Designing an antibody Fv against Streptomyces isochorismatase

The target was isochorismatase from Streptomyces, possibly a single domain of it: MAMTLAQLRNDVADVLGEDPADIPDDENLVDYGLDSVRLMSLAGRWNRDHGIEVAVTDLSEEPALEKWAVLLGVTG

The starting antibody Fv, numbered sequentially along each chain, was: VH: EVQLVESGGDLVKPGGSLKLSCAASRFDEDVDVMSWVRQTPDKRLEWVATIRKSGSRKYYPDSVKGRFTISRDNAKNTLYLQMSSLRSEDTAMYYCARFAKGALEYWGQGTSVTVSS VL: DVVMTQTPLSLPVSLGDQASISCRSSQSFLDLLAYNRLHWYLQKPGQSPKVLMYKVSERASGVSDRFSGSGSGTDFTLKISRVEAEDLGVYFCSQVLYLQYTFGAGTKLELK

Predicted complex (target, then binder):
């Protein structure tokens, strides 16, 4: 199953311990608590749950929700 | 443009309580992280609280944890700081500020709190 | 706990001088997500602090190109190539981690 934007937002909110409404679309998630451990946890989750293979280095280049949506092929 | 106006600063005795307010011209529709920062008489800046848009997460330094509570009413575009068990070292100008681009980009003019017997 | 140490605490200058302000963090914040969290603020007399520089070297909107920032890891520097009267005030460095902030003690830039 392709990942949706709502699922992406919820996954990010979950690893940060935040409400999904608190996850910015276009700001750097490191300011919001993202670190290497949480990033690797997300990449592992997306591989297990959606079969997505994305390089952690690509995710870390611009760690923002809208950039990740493009990289992950998120649909609607 | 975001404008922030603090109010509620006063002279209080040690052990007392005070509630500060910060009126914002508007809160951001997307994300709106708000903070209180105080400037003590020696002009040092000290962060005292942060709250996320939903209000679900609140952050405090150890110096005020358990004594100060940040809250917000998004319908009224208002941020609050409830202070209790006040001490002389809490004497400061209290600013509200809004996070953007990794920093506190918008600041109010401040409201003065004096804790003195 | 992160401690930010600014030097000097007072920097007397003449207009037209070059000025340099140092900020040292007790901890480095570099990890696999390489990200500089150091910012600079200027508080002019009688005003609230205002952001001057984001992320070490990115000037805030309206900030003169006479200001430049550099550094990484634990050591950071703000430079003013030619001090003007509008630059006088107190400069603070700051770091943020998980929306929690630490400020330096400030450097007062003032006329001799």
């Amino acid at each position: 199953m392709a990942m949706t934007l709502a699922q992406l937002r919820n996954d990010v909110a979950d690893v940060l311990g935040e409400d999904p409404a608190d996850i910015p679309d276009d700001e750097n998630l490191v300011d919001y608590g993202l670190d290497s451990v949480r990033l690797m946890s997300l990449a592992g989750r997306w591989n297990r749950d959606h079969g997505i293979e994305v390089a952690v280095t690509d995710l870390s280049e611009e760690p923002a929700l809208e950039k990740w949506a493009v990289l992950l092929g998120v649909t609607g | 443009e975001v404008q922030l106006v603090e109010s509620g600063g006063d002279l209080v005795k040690p052990g007392g309580s005070l509630k500060l307010s910060c009126a914002a011209s508007r809160f951001d529709e997307d994300v709106d992280v708000m903070s209180w920062v105080r400037q003590t008489p020696d002009k040092r800046l000290e962060w005292v609280a942060t709250i996320r848009k939903s209000g679900s997460r609140k952050y405090y330094p150890d110096s005020v944890k358990g004594r100060f509570t940040i809250s917000r009413d998004n319908a009224k575009n208002t941020l609050y700081l409830q202070m209790s068990s006040l001490r002389s070292e809490d004497t400061a100008m209290y600013y509200c500020a809004r996070f953007a681009k990794g920093a506190l980009e918008y600041w109010g003019q401040g409201t003065s709190v004096t804790v003195s017997s | 706990d992160v401690v930010m140490t600014q030097t000097p605490l007072s920097l007397p200058v003449s207009l037209g001088d070059q000025a340099s302000i140092s900020c040292r963090s007790s901890q480095s914040f570099l990890d696999l997500l390489a990200y500089n969290r150091l910012h600079w603020y200027l508080q002019k007399p009688g005003q609230s602090p205002k952001v001057l520089m984001y992320k070490v070297s990115e000037r805030a909107s309206g900030v003169s190109d006479r200001f430049s920032g550099s550094g990484s890891g634990t050591d950071f520097t703000l430079k003013i190539s030619r001090v003007e009267a509008e630059d006088l005030g107190v400069y603070f460095c700051s770091q943020v981690l998980y929306l929690q902030y630490t400020f330096g003690a400030g450097t007062k830039l003032e006329l001799k």

Nothing here was measured: the structures and the binding effects are all computational predictions.

1. The heavy-chain Y59R + light-chain Y35L variant showed essentially unchanged predicted binding. In CDR-H2, Y59 had hydrogen-bonded to target E18, and arginine, despite its complementary charge, found no lasting partner. Neither side chain at light-chain 35, in CDR-L1, engaged the target. Light-chain D31 gained contacts with target D35 and S36, though D35 shares its charge. The starting Fv remained the working design.

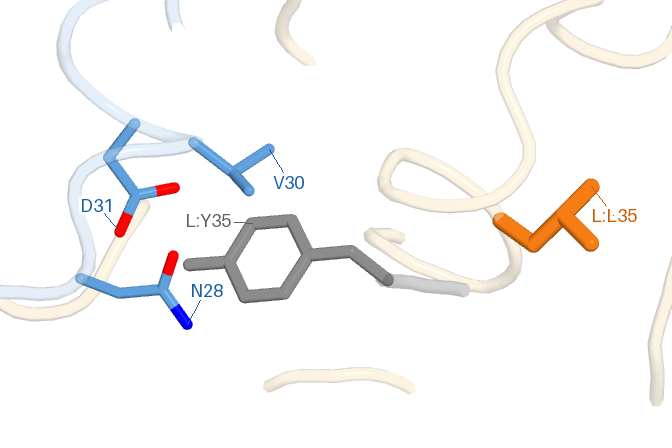
Light-chain Y35L near target N28, V30 and D31, with the old side chain gray, the new one orange and target residues blue. The close-ups each come from a single predicted structure, whose polar contacts are dashed; the discussion ignores those that don't recur across predictions.

2. There was reason to expect that light-chain Y35G + Y98N would make binding neither stronger nor weaker. Y35 had no stable contact to lose. In CDR-L3, asparagine gave up the hydrogen bond from Y98 to target D35, but stayed against target G33 and made a backbone-to-backbone hydrogen bond with target D31, perhaps an even trade. Neither substitution was kept.

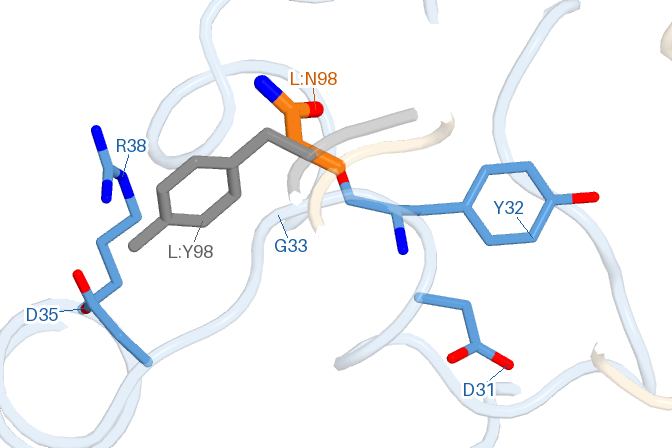
Light-chain Y98N with target D31, G33 and D35.

3. Heavy-chain Y59F + light-chain L99V, assessed against the target, gave no real change in predicted affinity. Phenylalanine lacked the hydroxyl that had bonded to target E18, and the shorter valine no longer reached target D31 and Y32. Heavy-chain V33 also left target Y32. New contacts, including a backbone hydrogen bond from heavy-chain G102 to target D31, may have compensated. The working design stood.

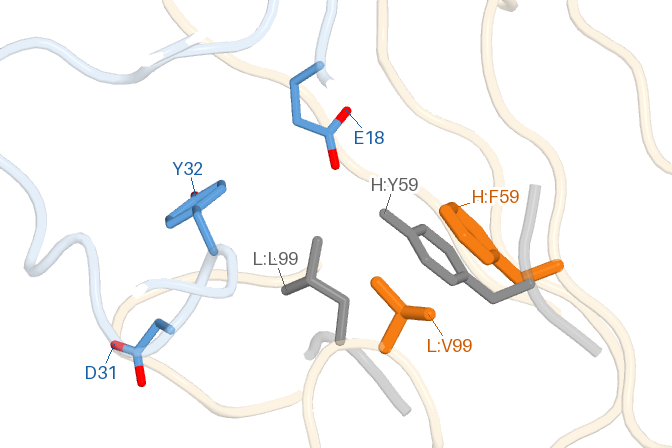
Light-chain L99V and heavy-chain Y59F with target E18, D31 and Y32.

4. The heavy-chain R52H + light-chain Y98F variant showed about the same modelled binding. In CDR-H2, histidine replaced the salt bridge to target E18 with a hydrogen bond and still rested against target D22 and Y32. F98 stayed on target G33 but could not bond to target D35, and light-chain L33 lost touch with target L39. The salt bridge seemed replaceable, but the pair was not adopted.

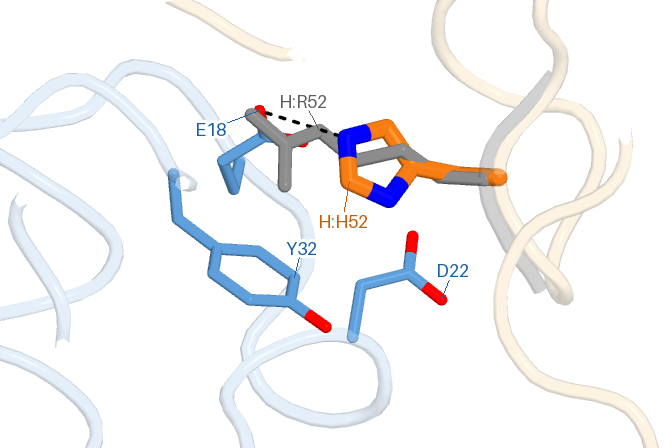
Heavy-chain R52H with target E18, D22 and Y32.

5. There was reason to expect that heavy-chain G102R + light-chain Y98L would weaken binding. G102, in CDR-H3, had only grazed target D31, while Y98 had contacted target G33 and D35. The variant could not be placed reliably on the target, so contacts could not explain the decline. Arginine may have been too bulky for a glycine site, but the pair was set aside without separating their effects.

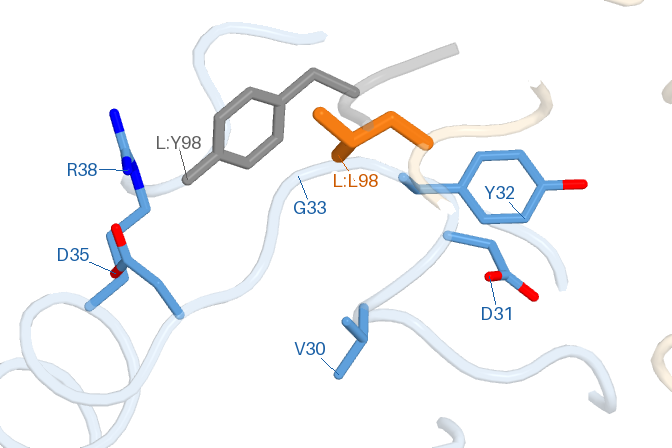
Light-chain Y98L near target D31, G33 and D35.

6. Heavy-chain Y59F + light-chain D31S left predicted affinity roughly where it was. F59 again made no bond to target E18, and serine did not keep the hydrogen bond from light-chain D31 to target S36. Heavy-chain S54 also lost its backbone bond to target D22. None of these bonds appeared essential, and the working design stayed as it was.

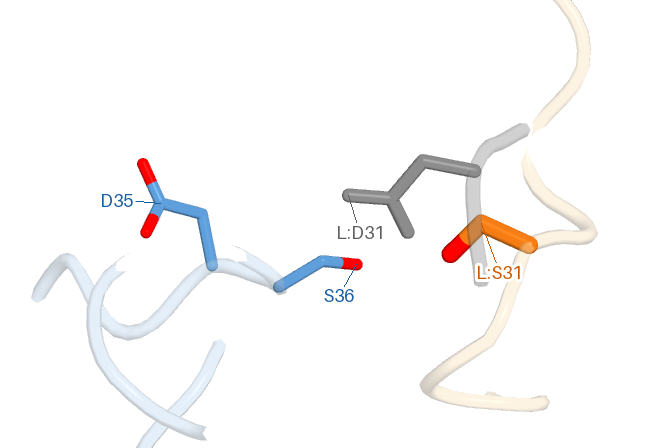
Light-chain D31S with target D35 and S36.

7. The light-chain L33T + Y98F variant showed little change in computed binding. L33, in CDR-L1, had nestled among target V30, L34, D35, S36, L39 and S60, whereas the smaller, more polar threonine only brushed S60. F98 again lost the bond to target D35, against which light-chain L32 now settled. The contacts did not readily explain why so much packing could go at so little cost. Neither substitution was retained.

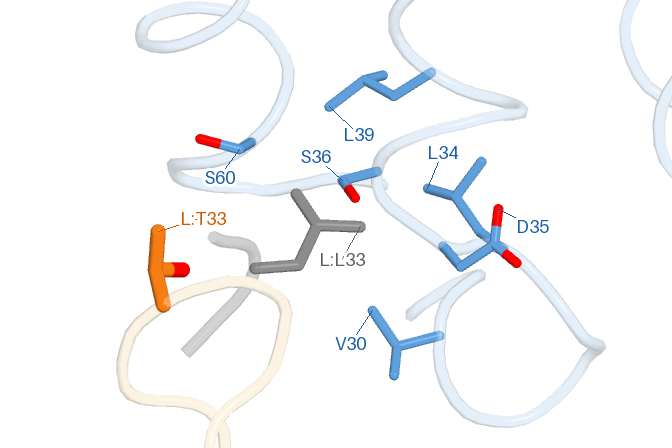
Light-chain L33T with target V30, L34, L39 and S60.

8. Heavy-chain A100T + light-chain Y98Q was expected to make binding neither stronger nor weaker. A100, in CDR-H3, had lain just within reach of target E27, and threonine made no persistent contact. Glutamine behaved like the earlier asparagine, staying on target G33 and exchanging the bond to target D35 for a backbone bond with target D31. The starting Fv remained the working design.

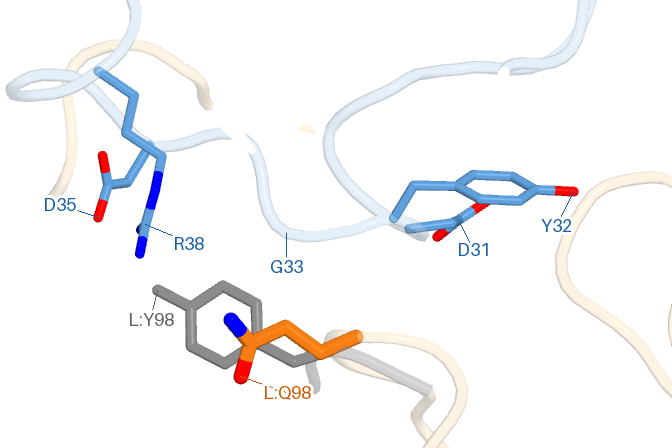
Light-chain Y98Q with target D31, G33 and D35.

9. Heavy-chain V31K + R52T brought a gain in predicted affinity. In CDR-H1, lysine gave up the contacts of valine with target P24 and Y32. Threonine left target E18 and Y32 but hydrogen-bonded to target D22, and heavy-chain R57 lost its salt bridge to E18 as well. A short hydroxyl side chain may have suited D22, and lysine may have offered long-range attraction to this acidic surface, but neither was tested alone. This became the working design.

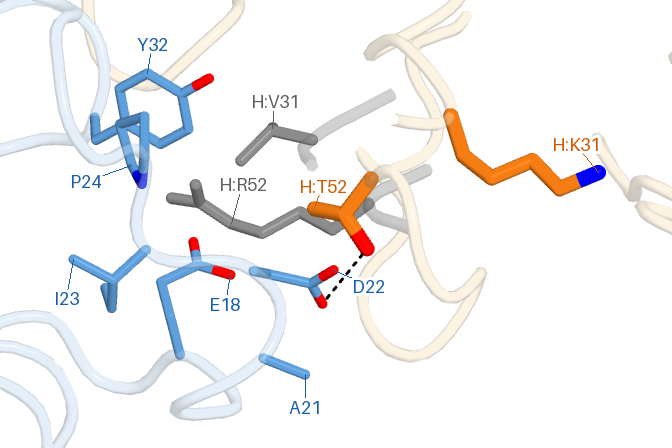
Heavy-chain R52T and V31K with target E18, D22, P24 and Y32.

10. The heavy-chain S54K + light-chain Y98L variant showed poorer predicted binding. In CDR-H2, lysine lay against target A21 and D22 and kept the backbone bond to D22, but lost the one made by the serine hydroxyl. In the new working design, Y98 had bonded to target R38 and the backbone of target D31; leucine kept only the packing against target G33. These losses may have outweighed new links from heavy-chain S56 to target D22 and heavy-chain R57 to target E18. The pair was dropped.

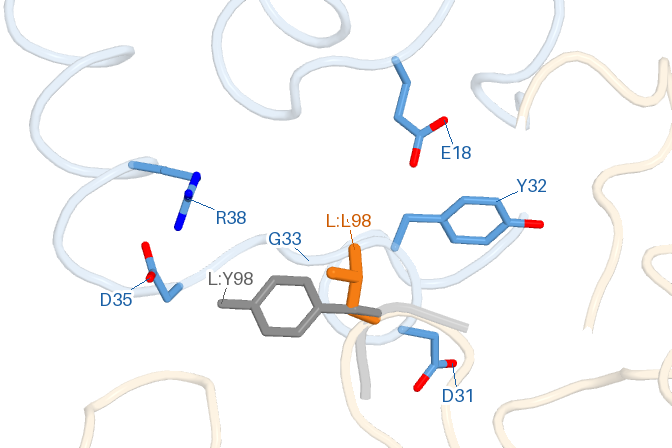
Light-chain Y98L with target D31, G33 and R38.

11. There was reason to expect weaker binding from heavy-chain T52R + light-chain Y35G. Arginine recovered its salt bridge to target E18 and its contact with target Y32, but gave up the threonine's hydrogen bond to target D22. Y35 had by now come to lie against target N28, V30 and D31, bonding to D31, and glycine erased all of that. Either loss could have mattered, and further salt bridges from heavy-chain R57 and light-chain R37 evidently did not make up the difference. The working design was unchanged.

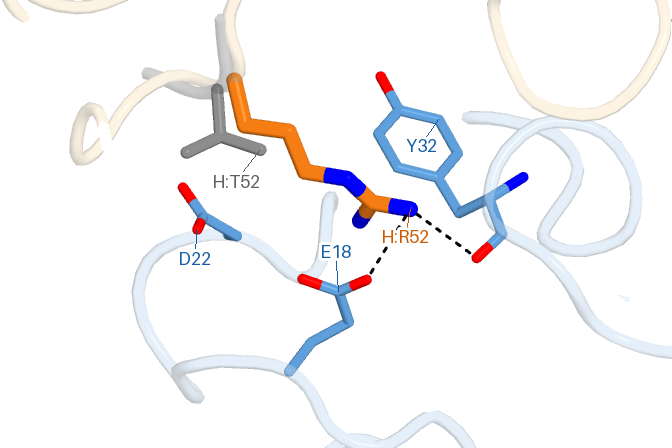
Heavy-chain T52R with target E18, D22 and Y32.

12. Heavy-chain S54N + light-chain R37W gave a large loss in predicted affinity. S54 had hydrogen-bonded to target D22, and R37, in CDR-L1, had rested against target V30. No dependable binding geometry emerged, so there were no new contacts to interpret. Enlarging the serine, or replacing a flexible cation with a bulky ring near an acidic surface, could each have been responsible. Both were discarded.

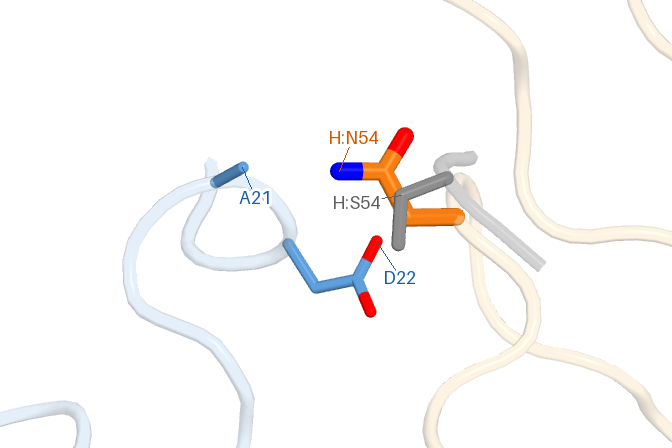
Heavy-chain S54N near target A21 and D22.

13. The heavy-chain K53R + light-chain L99F variant showed better predicted binding. In CDR-H2, arginine lost the backbone bond to target D22 and only skimmed target A21 and D22. Phenylalanine lost a backbone bond to target D31 but stayed against target Y32, where an aromatic partner may have fitted well. Elsewhere, light-chain K55 formed a salt bridge with target D31 and light-chain R37 bonded to the backbone of target L34, while several other contacts disappeared. The gain may have come from this wider rearrangement, and the pair entered the working design.

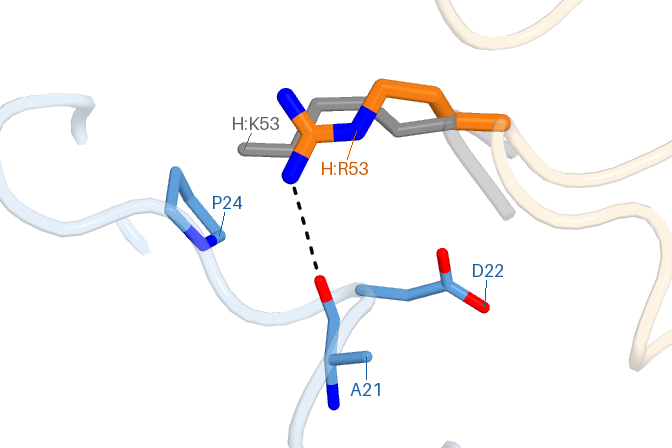
Heavy-chain K53R with target A21, D22 and P24.

14. There was reason to expect that light-chain Y35G + Y98L would strengthen binding. Y35 had again drifted out of stable contact, so glycine had little to forfeit. L98 lost the tyrosine's bond to target R38 and lay only loosely near target E18, Y32 and G33. However, light-chain L33 gained packing against target S36 and L39, and light-chain A34 against target V30, suggesting that CDR-L1 sat closer without the rings. Both substitutions had appeared in weaker predicted binders, so their value probably depended on context. Both were carried forward.

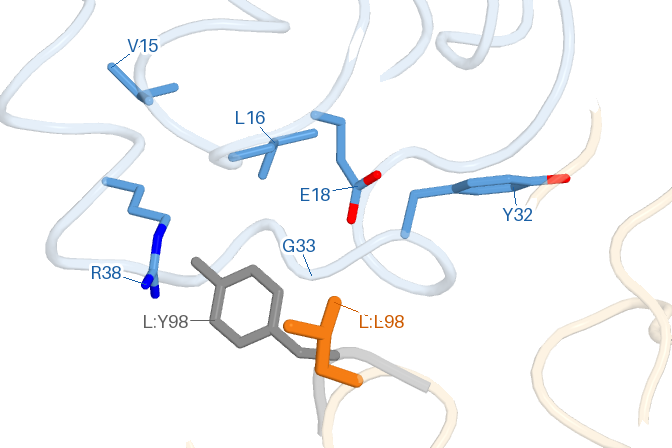
Light-chain Y98L with target E18, Y32, G33 and R38.

15. Heavy-chain E105D + light-chain L32F produced no appreciable change in predicted affinity. Neither acid at heavy-chain 105, in CDR-H3, engaged the target. Phenylalanine made fuller contact with target S36 than leucine had, but light-chain R37 lost its bond to the backbone of target L34, possibly cancelling any benefit. The working design stood.

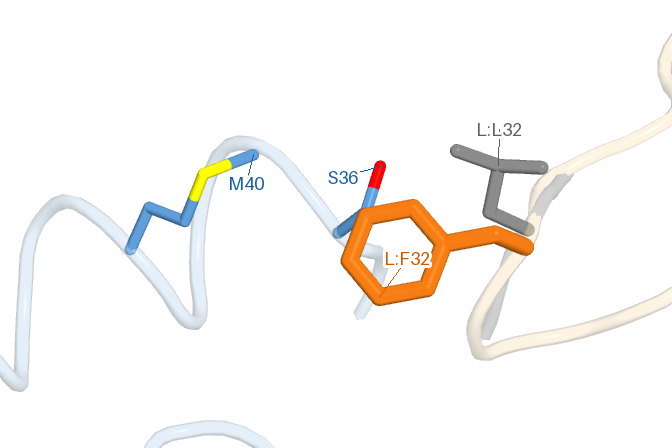
Light-chain L32F with target S36 and M40.

The best design overall combined heavy-chain V31K + R52T + K53R with light-chain Y35G + Y98L + L99F. It was predicted to bind far better than the starting Fv, with moderate confidence in its modelled interface. Its sequence was: VH: EVQLVESGGDLVKPGGSLKLSCAASRFDEDKDVMSWVRQTPDKRLEWVATITRSGSRKYYPDSVKGRFTISRDNAKNTLYLQMSSLRSEDTAMYYCARFAKGALEYWGQGTSVTVSS VL: DVVMTQTPLSLPVSLGDQASISCRSSQSFLDLLAGNRLHWYLQKPGQSPKVLMYKVSERASGVSDRFSGSGSGTDFTLKISRVEAEDLGVYFCSQVLLFQYTFGAGTKLELK

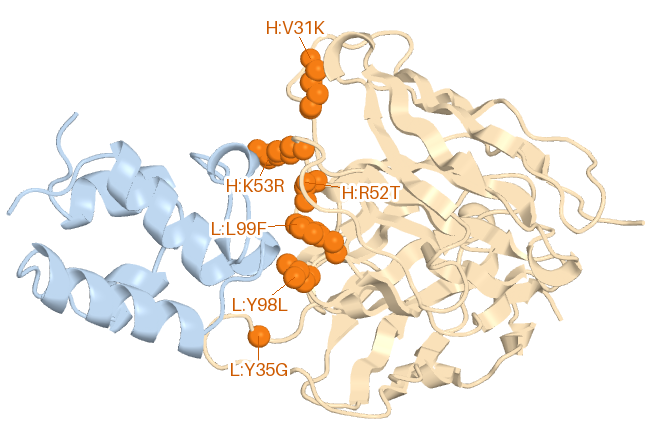
The final complex, with the target pale blue, the binder pale orange and side chains that differ from the start as orange spheres.

Against this target, the predictions favored small hydroxyl side chains at heavy-chain 52, 54 and 56, all bonding to target D22. Around them, basic residues met the acidic surface: in the final model, heavy-chain R53 paired with target E27, heavy-chain R57 with target E18, and light-chain K55 with target D31. Phenylalanines at position 99 of both chains covered target Y32. Light-chain L33 and A34 supplied nonpolar packing around target V30, and light-chain R37 bonded to the backbone there. Several of these positions were never varied, and light-chain 31 and 33 and heavy-chain 59 tolerated losing their contacts.

The predictions favored glycine at light-chain 35 and leucine at light-chain 98 only together, on the already improved design. They argued against larger residues at heavy-chain 54, arginine at heavy-chain 102 and tryptophan at light-chain 37, although each was tried only alongside another substitution. Nor did they favor salt bridges for their own sake: close fit appeared to matter at least as much as complementary charge.